A nanobody against a Thermosporothrix hazakensis transglutaminase superfamily protein

The target is a transglutaminase superfamily protein from Thermosporothrix hazakensis. Its site spans helices, strands and loops, mixing hydrophobic and charged side chains. The binder is a 125-residue nanobody, numbered sequentially rather than by an antibody scheme. All structures and binding effects here are computed predictions, not measurements.

Target sequence: MTGYLSHEEALPAVTPLQRGKALLVTAQVLLRLHLLRLRRDAAKEWQYVHRCLDMPHNRMLLEHLSPEKLFRFLRHELLWCQLVTQCIMPHALCLERSLAFCVYLQTLGVPAQMVIGRNLFGKLDEYPFHAWVEVAGIVGNDIAEVQTGYAVVERIP

Starting nanobody: DVQLVESGGGLVQPGGSLRLSCAASGRNFGTAAMGWFRQAPGKEREFVVAISWSGRTNDAVSLEGRFTISRDNAKNTVYLQINSLRPEDTAVYYCASIHFVPPPDGNGYEFKEYWGQGTLVTVSS

The two are predicted to dock like this:
Amino acid sequence: MTGYLSHEEALPAVTPLQRGKALLVTAQVLLRLHLLRLRRDAAKEWQYVHRCLDMPHNRMLLEHLSPEKLFRFLRHELLWCQLVTQCIMPHALCLERSLAFCVYLQTLGVPAQMVIGRNLFGKLDEYPFHAWVEVAGIVGNDIAEVQTGYAVVERIP
Amino acid sequence: DVQLVESGGGLVQPGGSLRLSCAASGRNFGTAAMGWFRQAPGKEREFVVAISWSGRTNDAVSLEGRFTISRDNAKNTVYLQINSLRPEDTAVYYCASIHFVPPPDGNGYEFKEYWGQGTLVTVSS
Repeated sequence: MTGYLSHEEALPAVTPLQRGKALLVTAQVLLRLHLLRLRRDAAKEWQYVHRCLDMPHNRMLLEHLSPEKLFRFLRHELLWCQLVTQCIMPHALCLERSLAFCVYLQTLGVPAQMVIGRNLFGKLDEYPFHAWVEVAGIVGNDIAEVQTGYAVVERIP
Repeated sequence: DVQLVESGGGLVQPGGSLRLSCAASGRNFGTAAMGWFRQAPGKEREFVVAISWSGRTNDAVSLEGRFTISRDNAKNTVYLQINSLRPEDTAVYYCASIHFVPPPDGNGYEFKEYWGQGTLVTVSS
């Protein structure tokens, strides 16, 4: 009874303090976004989106997680992020929800990217753009088929 | 209110190279993503390559890296370098710009895309 029985690959624990910080930072980003939006300067607002999203320096160690465990972690944390997003910006669309989740995850030390895609198969008269969040190739806040149904036109960071 | 004008299309031989240009007017595209799409006769328009505001590129995997996009924000121009041309690359090539804009009378964000008229690339076989 040796070896692999003692090698547990536990999910990183998110303490209440870590989650509280991530929720607070997410709320602050959404509030600042709202204030910038009042100025109706899309260029500055887009620059702010880019500045909010950076790869964390103190990374959570995710490389040893199975894709299934990583997916379950992301879906669990999404529920917490959705609570703060609903409180601050109840009419948030896919872009704002994805920004919030990406900021939330990055504050926890998770190397998340926000992805903007253009639908490859939709009708010309329909709004063709969508946003979602990826971590290590796993889509955290949408169905996996977004990765094949959309051309990536922006990835942040 | 944005106009995109493609140029540089023409007839080329297999194995050759071609550089397409797309000049934008009417709006500063420094905060826009730019992309190239193509449509061969009788086929759906397909994605070729895109370049983000910061210069990050994303290309269609099936094109095996033969297509390189670059941008010159000072000239409001994006380029498509096509190498090792094949007859199946024959298509009308369209430039697109994707801008982040506020809606006229609401909160939120939307992306608005503009398209050029296209430039024909013919690869003789």

At the start, the binder's CDR3 lies against target W46, L95, I116 and F129, while its CDR2 and framework meet the target strand around V153. Each mutant is built on, and compared with, the incumbent, the best design so far.

F111L, in CDR3, makes the modelled interaction stronger and becomes the incumbent. The phenylalanine touched target W46, L95, I116 and F129, with a backbone hydrogen bond to Y127; leucine touches only P128 and F129. Binder F100 picks up target I116 and F129, so repacking may compensate for the smaller side chain.

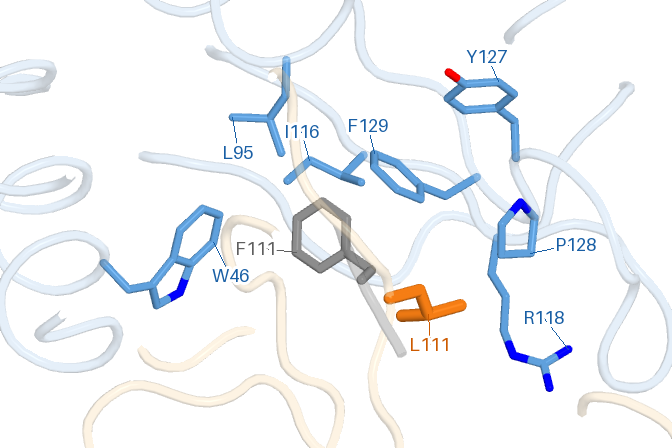
F111L near target W46, L95 and F129, with the old side chain gray, the new one orange and target residues blue. Here and below, any dashes link polar atoms that lie close in one sampled model; the text goes by what most predictions agree on, which may be fewer bonds.

E113D, also in CDR3, is predicted to diminish binding sharply. The glutamate formed a salt bridge with target R118, and the mutant cannot be placed with confidence. Aspartate keeps the charge but is one carbon shorter, suggesting that reach matters.

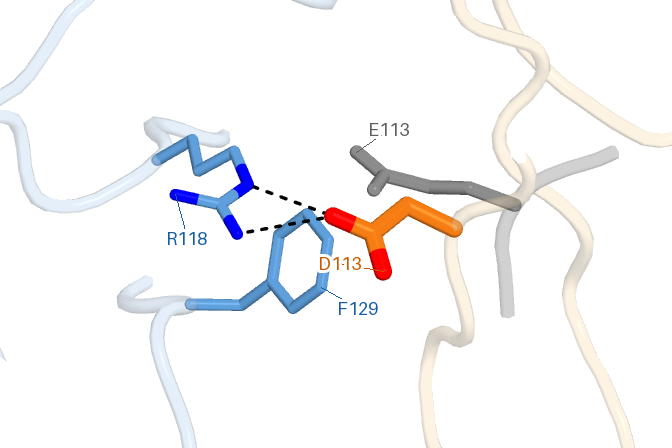
E113D with target R118 and F129.

With T31S in CDR1 plus N107E and E113R in CDR3, the modelled interaction gets much weaker. No reliable pose emerges. Binder T31 and N107 only grazed the target, whereas E113R puts a positive charge where the partner of target R118 was. Repulsion is plausible, but the three effects cannot be separated.

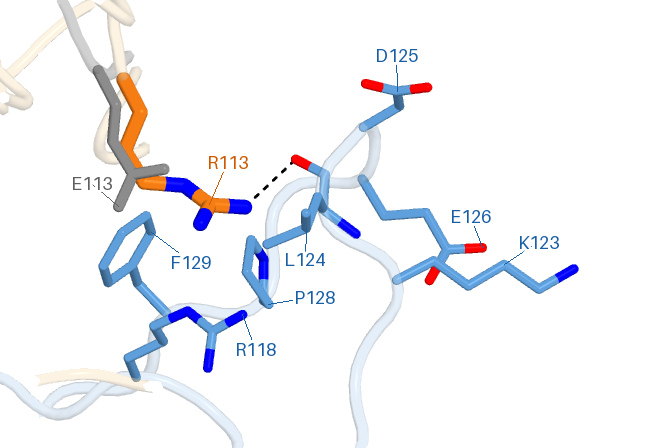
E113R with target R118, P128 and F129.

I51M, in CDR2, greatly weakens the modelled interaction. Isoleucine just brushed target V153, and methionine makes no consistent contact. Binder R56 loses target P157 and binder F100 loses target F129, so the effect may be indirect.

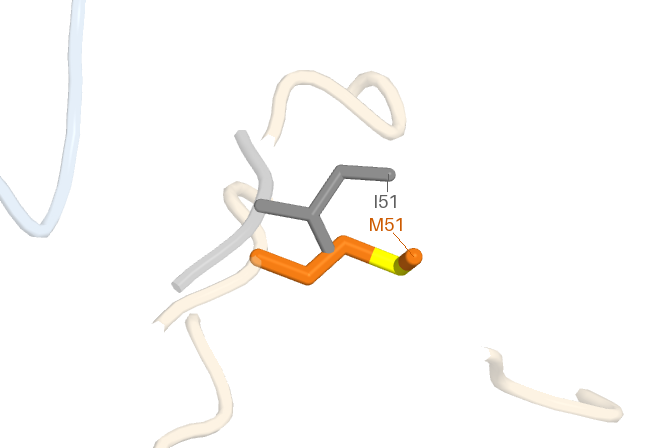
I51M, with no target residue close enough to draw.

For N107R alone, predicted binding falls steeply. Both side chains merely skim target R37 and H91, but binder F100 loses target I116 and F129. The slight contacts at 107 do not explain so large a drop.

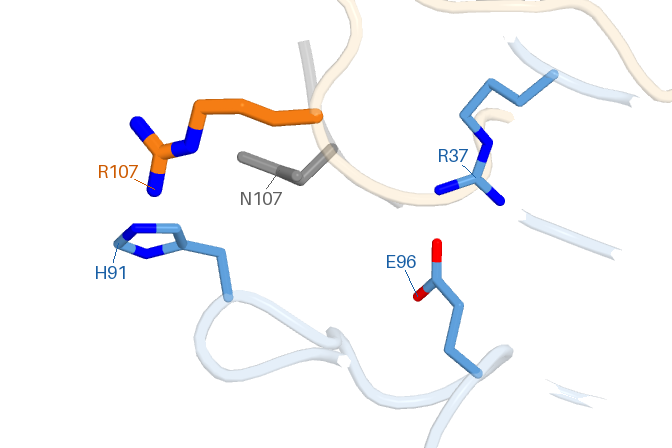
N107R with target R37, H91 and E96.

P102Y, in CDR3, leaves the modelled interaction far weaker. Proline lay against target R37, A42 and E45; tyrosine adds R40, D41 and a hydrogen bond to E45. However, binder Y109 loses its hydrogen bond to target R37, and binder F100 loses target F129. Local gains may come at a cost to the rest of the loop.

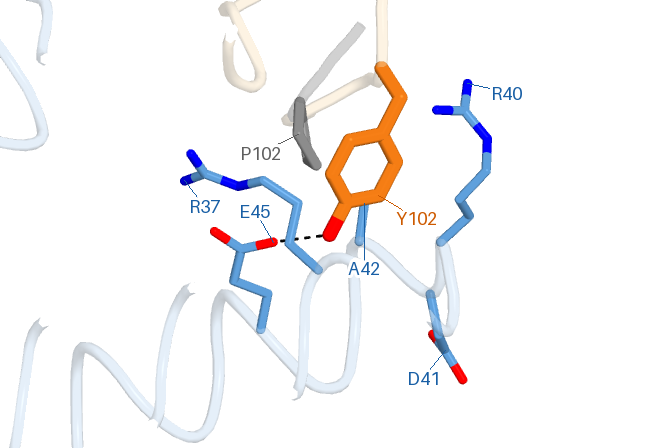
P102Y with target R37, R40, D41, A42 and E45.

L111D is predicted to diminish binding severely. Leucine rested on target P128 and F129, and the mutant has no dependable pose. A carboxylate is probably costly to bury against this nonpolar surface.

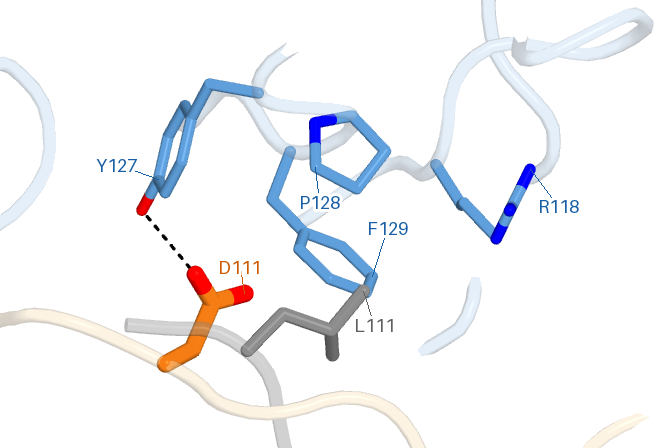
L111D with target Y127, P128 and F129.

The modelled interaction gets much weaker with D105Y in CDR3. Aspartate lightly touched target R40, while tyrosine finds no lasting contact, and binder A50 and F100 lose target V153 and I116, respectively. Removing a negative charge near an arginine may contribute.

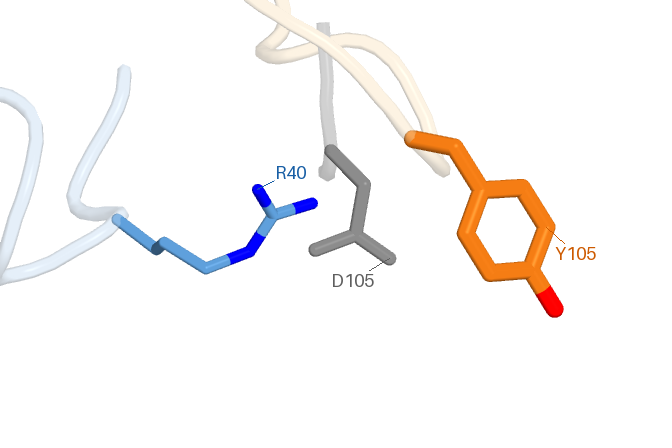
D105Y with target R40.

E113G brings a large fall in predicted binding. Glycine has no side chain to pair with target R118, and the pose is again uncertain. Together with E113D, this suggests a need for both the charge and the length of glutamate.

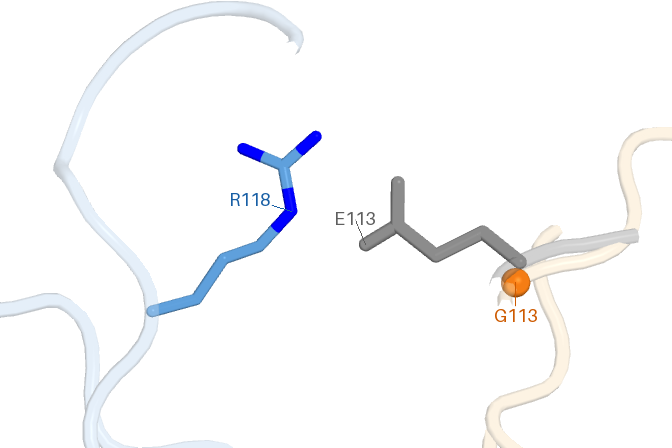
E113G with target R118, the mutant laid onto the earlier design's pose.

T31V makes the modelled interaction far weaker. Threonine grazed target W46, Q47, H50 and E154; valine, similar in shape but without the hydroxyl, grazes only W46. The binder shifts, and its F37, F47 and A50 lose target R118, A151 and V153, respectively. That shift may matter more than the local change.

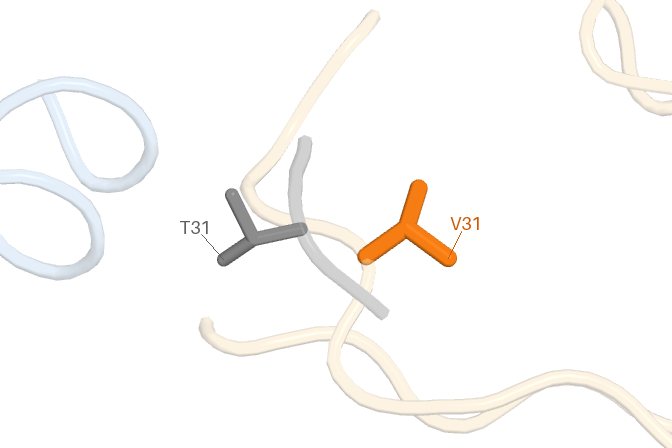
T31V, with the old binder laid onto the new pose and no target residue close enough to draw.

Y109M, in CDR3, is predicted to diminish binding. Tyrosine hydrogen-bonded to target R37 and E45 and also lay against W46, L95 and E96. In a shifted pose, methionine keeps E45 and L95 and makes a backbone hydrogen bond to E96, which apparently cannot replace the ring and hydroxyl.

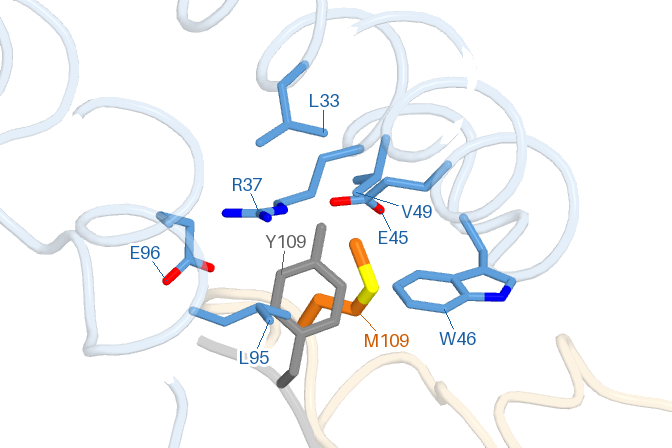
Y109M with target R37, E45, W46, L95 and E96.

Combining A33T in CDR1 with N107R and L111F is predicted to boost binding, and this mutant becomes the incumbent. Where alanine simply touched target E154, threonine hydrogen-bonds to it. The restored F111 regains target W46, L95, I116 and the backbone bond to Y127, while R107 has no stable contact. The pose shifts, and binder W53 gains a hydrogen bond to target H50. No single mutation can take the credit, especially as N107R alone and phenylalanine at 111 each fared worse earlier.

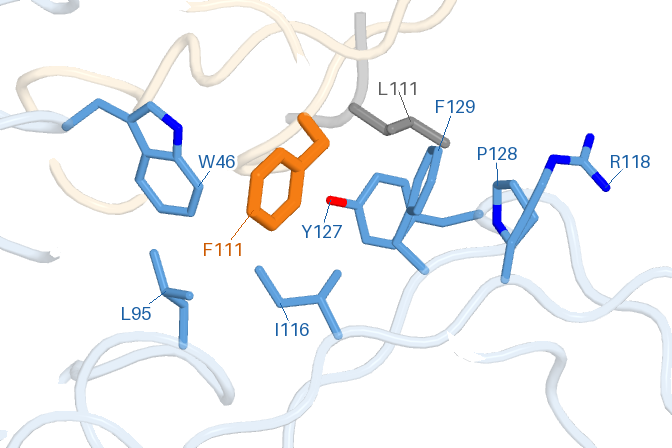
L111F with target W46, L95, I116, Y127 and F129.

With Y109L, the modelled interaction gets weaker. In this incumbent the tyrosine rests on target Y127; leucine touches E45 instead, and binder F100 and P102 lose target E45 and R37, respectively. As with methionine, a nonaromatic side chain seems to support the loop less well.

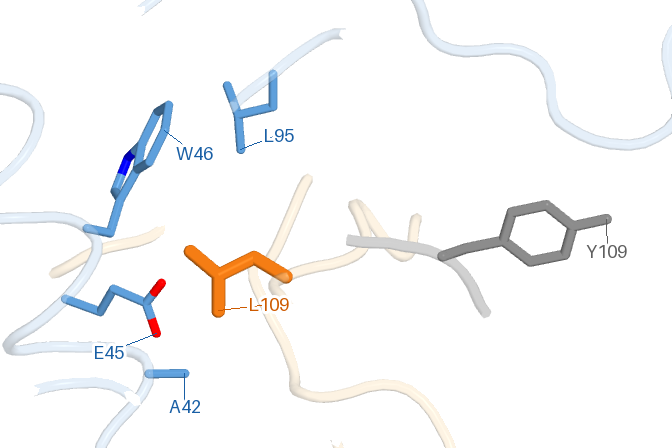
Y109L with target A42, E45, W46 and L95, the old binder laid onto the new pose.

P102Y, made on the current incumbent, is predicted to boost binding and is carried forward. Proline touched only target R37. Tyrosine spreads across R37, R40, D41, A42 and E45, hydrogen-bonding to E45 and the backbone of D41. Binder Y109 also gains target L93 and a hydrogen bond to the backbone of L95. The reversal from the earlier P102Y suggests that this ring helps only when the surrounding loop and pose accommodate it.

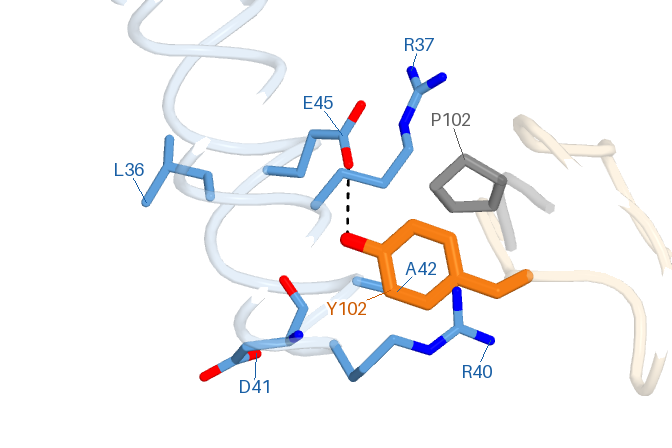
P102Y with target R37, R40, D41, A42 and E45.

N58L in CDR2, together with I98F and Y102H in CDR3, weakens the modelled interaction. Binder L58 extends its contact from target V152 through R155, and binder F98 keeps target F129 and V153. Histidine retains the hydrogen bond to target E45 but loses the one to D41. Binder F37, F47 and A50 lose target R118, A151 and V153, perhaps because bulkier neighbours hold them away, though no one mutation can be blamed.

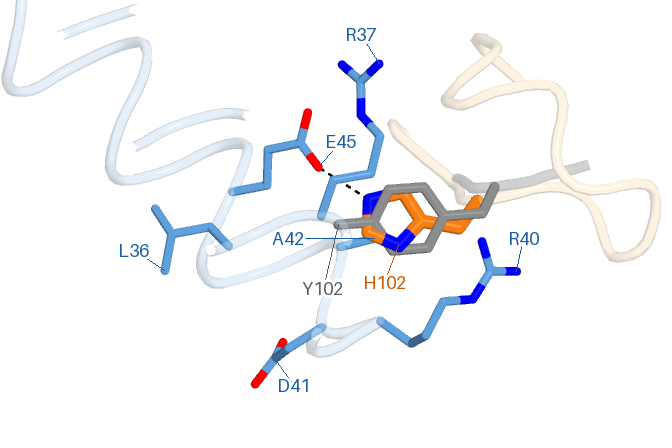
Y102H with target R37, R40, D41, A42 and E45.

F111H is predicted to diminish binding greatly. Histidine keeps the same contacts with target W46, L95, I116, F129 and Y127, although binder T33 loses packing against target E154 and binder Y102 loses its bond to target D41. A polar ring probably suits this hydrophobic pocket poorly even when it fits.

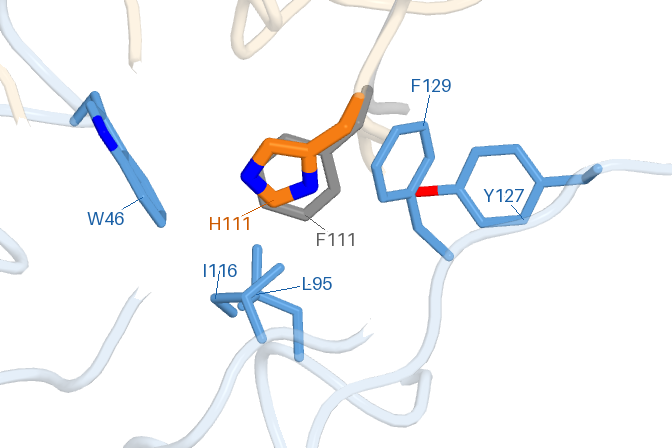
F111H with target W46, L95, I116, Y127 and F129.

The best design overall carries A33T, P102Y and N107R, with position 111 back at phenylalanine. Its modelled interaction is much stronger than the starting nanobody's, and its interface is predicted with confidence.

Final nanobody: DVQLVESGGGLVQPGGSLRLSCAASGRNFGTATMGWFRQAPGKEREFVVAISWSGRTNDAVSLEGRFTISRDNAKNTVYLQINSLRPEDTAVYYCASIHFVYPPDGRGYEFKEYWGQGTLVTVSS

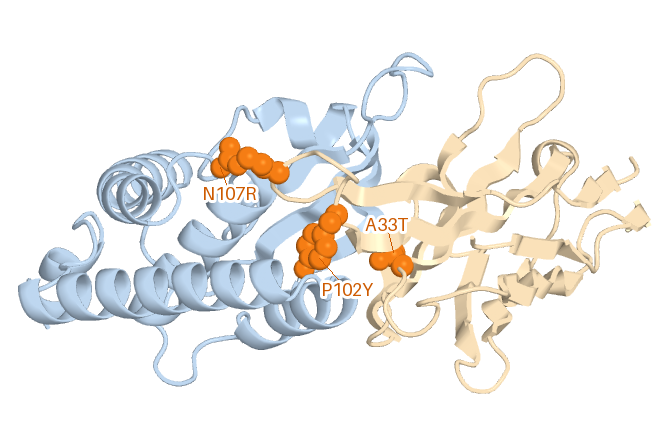
The final complex, with the target pale blue, the binder pale orange and side chains that differ from the start as orange spheres.

The predictions favor a hydrophobic centre: binder I98, F100 and F111 together cover target W46, L95, I116, F129 and V153. Position 111 takes phenylalanine or leucine depending on context, while aspartate and histidine fare badly. Around this centre, the models prefer glutamate at 113 for target R118 and tyrosine at 109 near target L95. Tyrosine at 102, bonding to target D41 and E45, helps in the background containing T33, R107 and F111, where T33 supplies a hydroxyl to target E154.

The predictions argue against shortening or removing the acid at 113, replacing the ring at 109 with an aliphatic chain, or loosening the hold of binder F37, F47 and A50 on the target's strands. They also favor keeping binder T31, I51 and D105, where mutations prove costly despite little direct contact.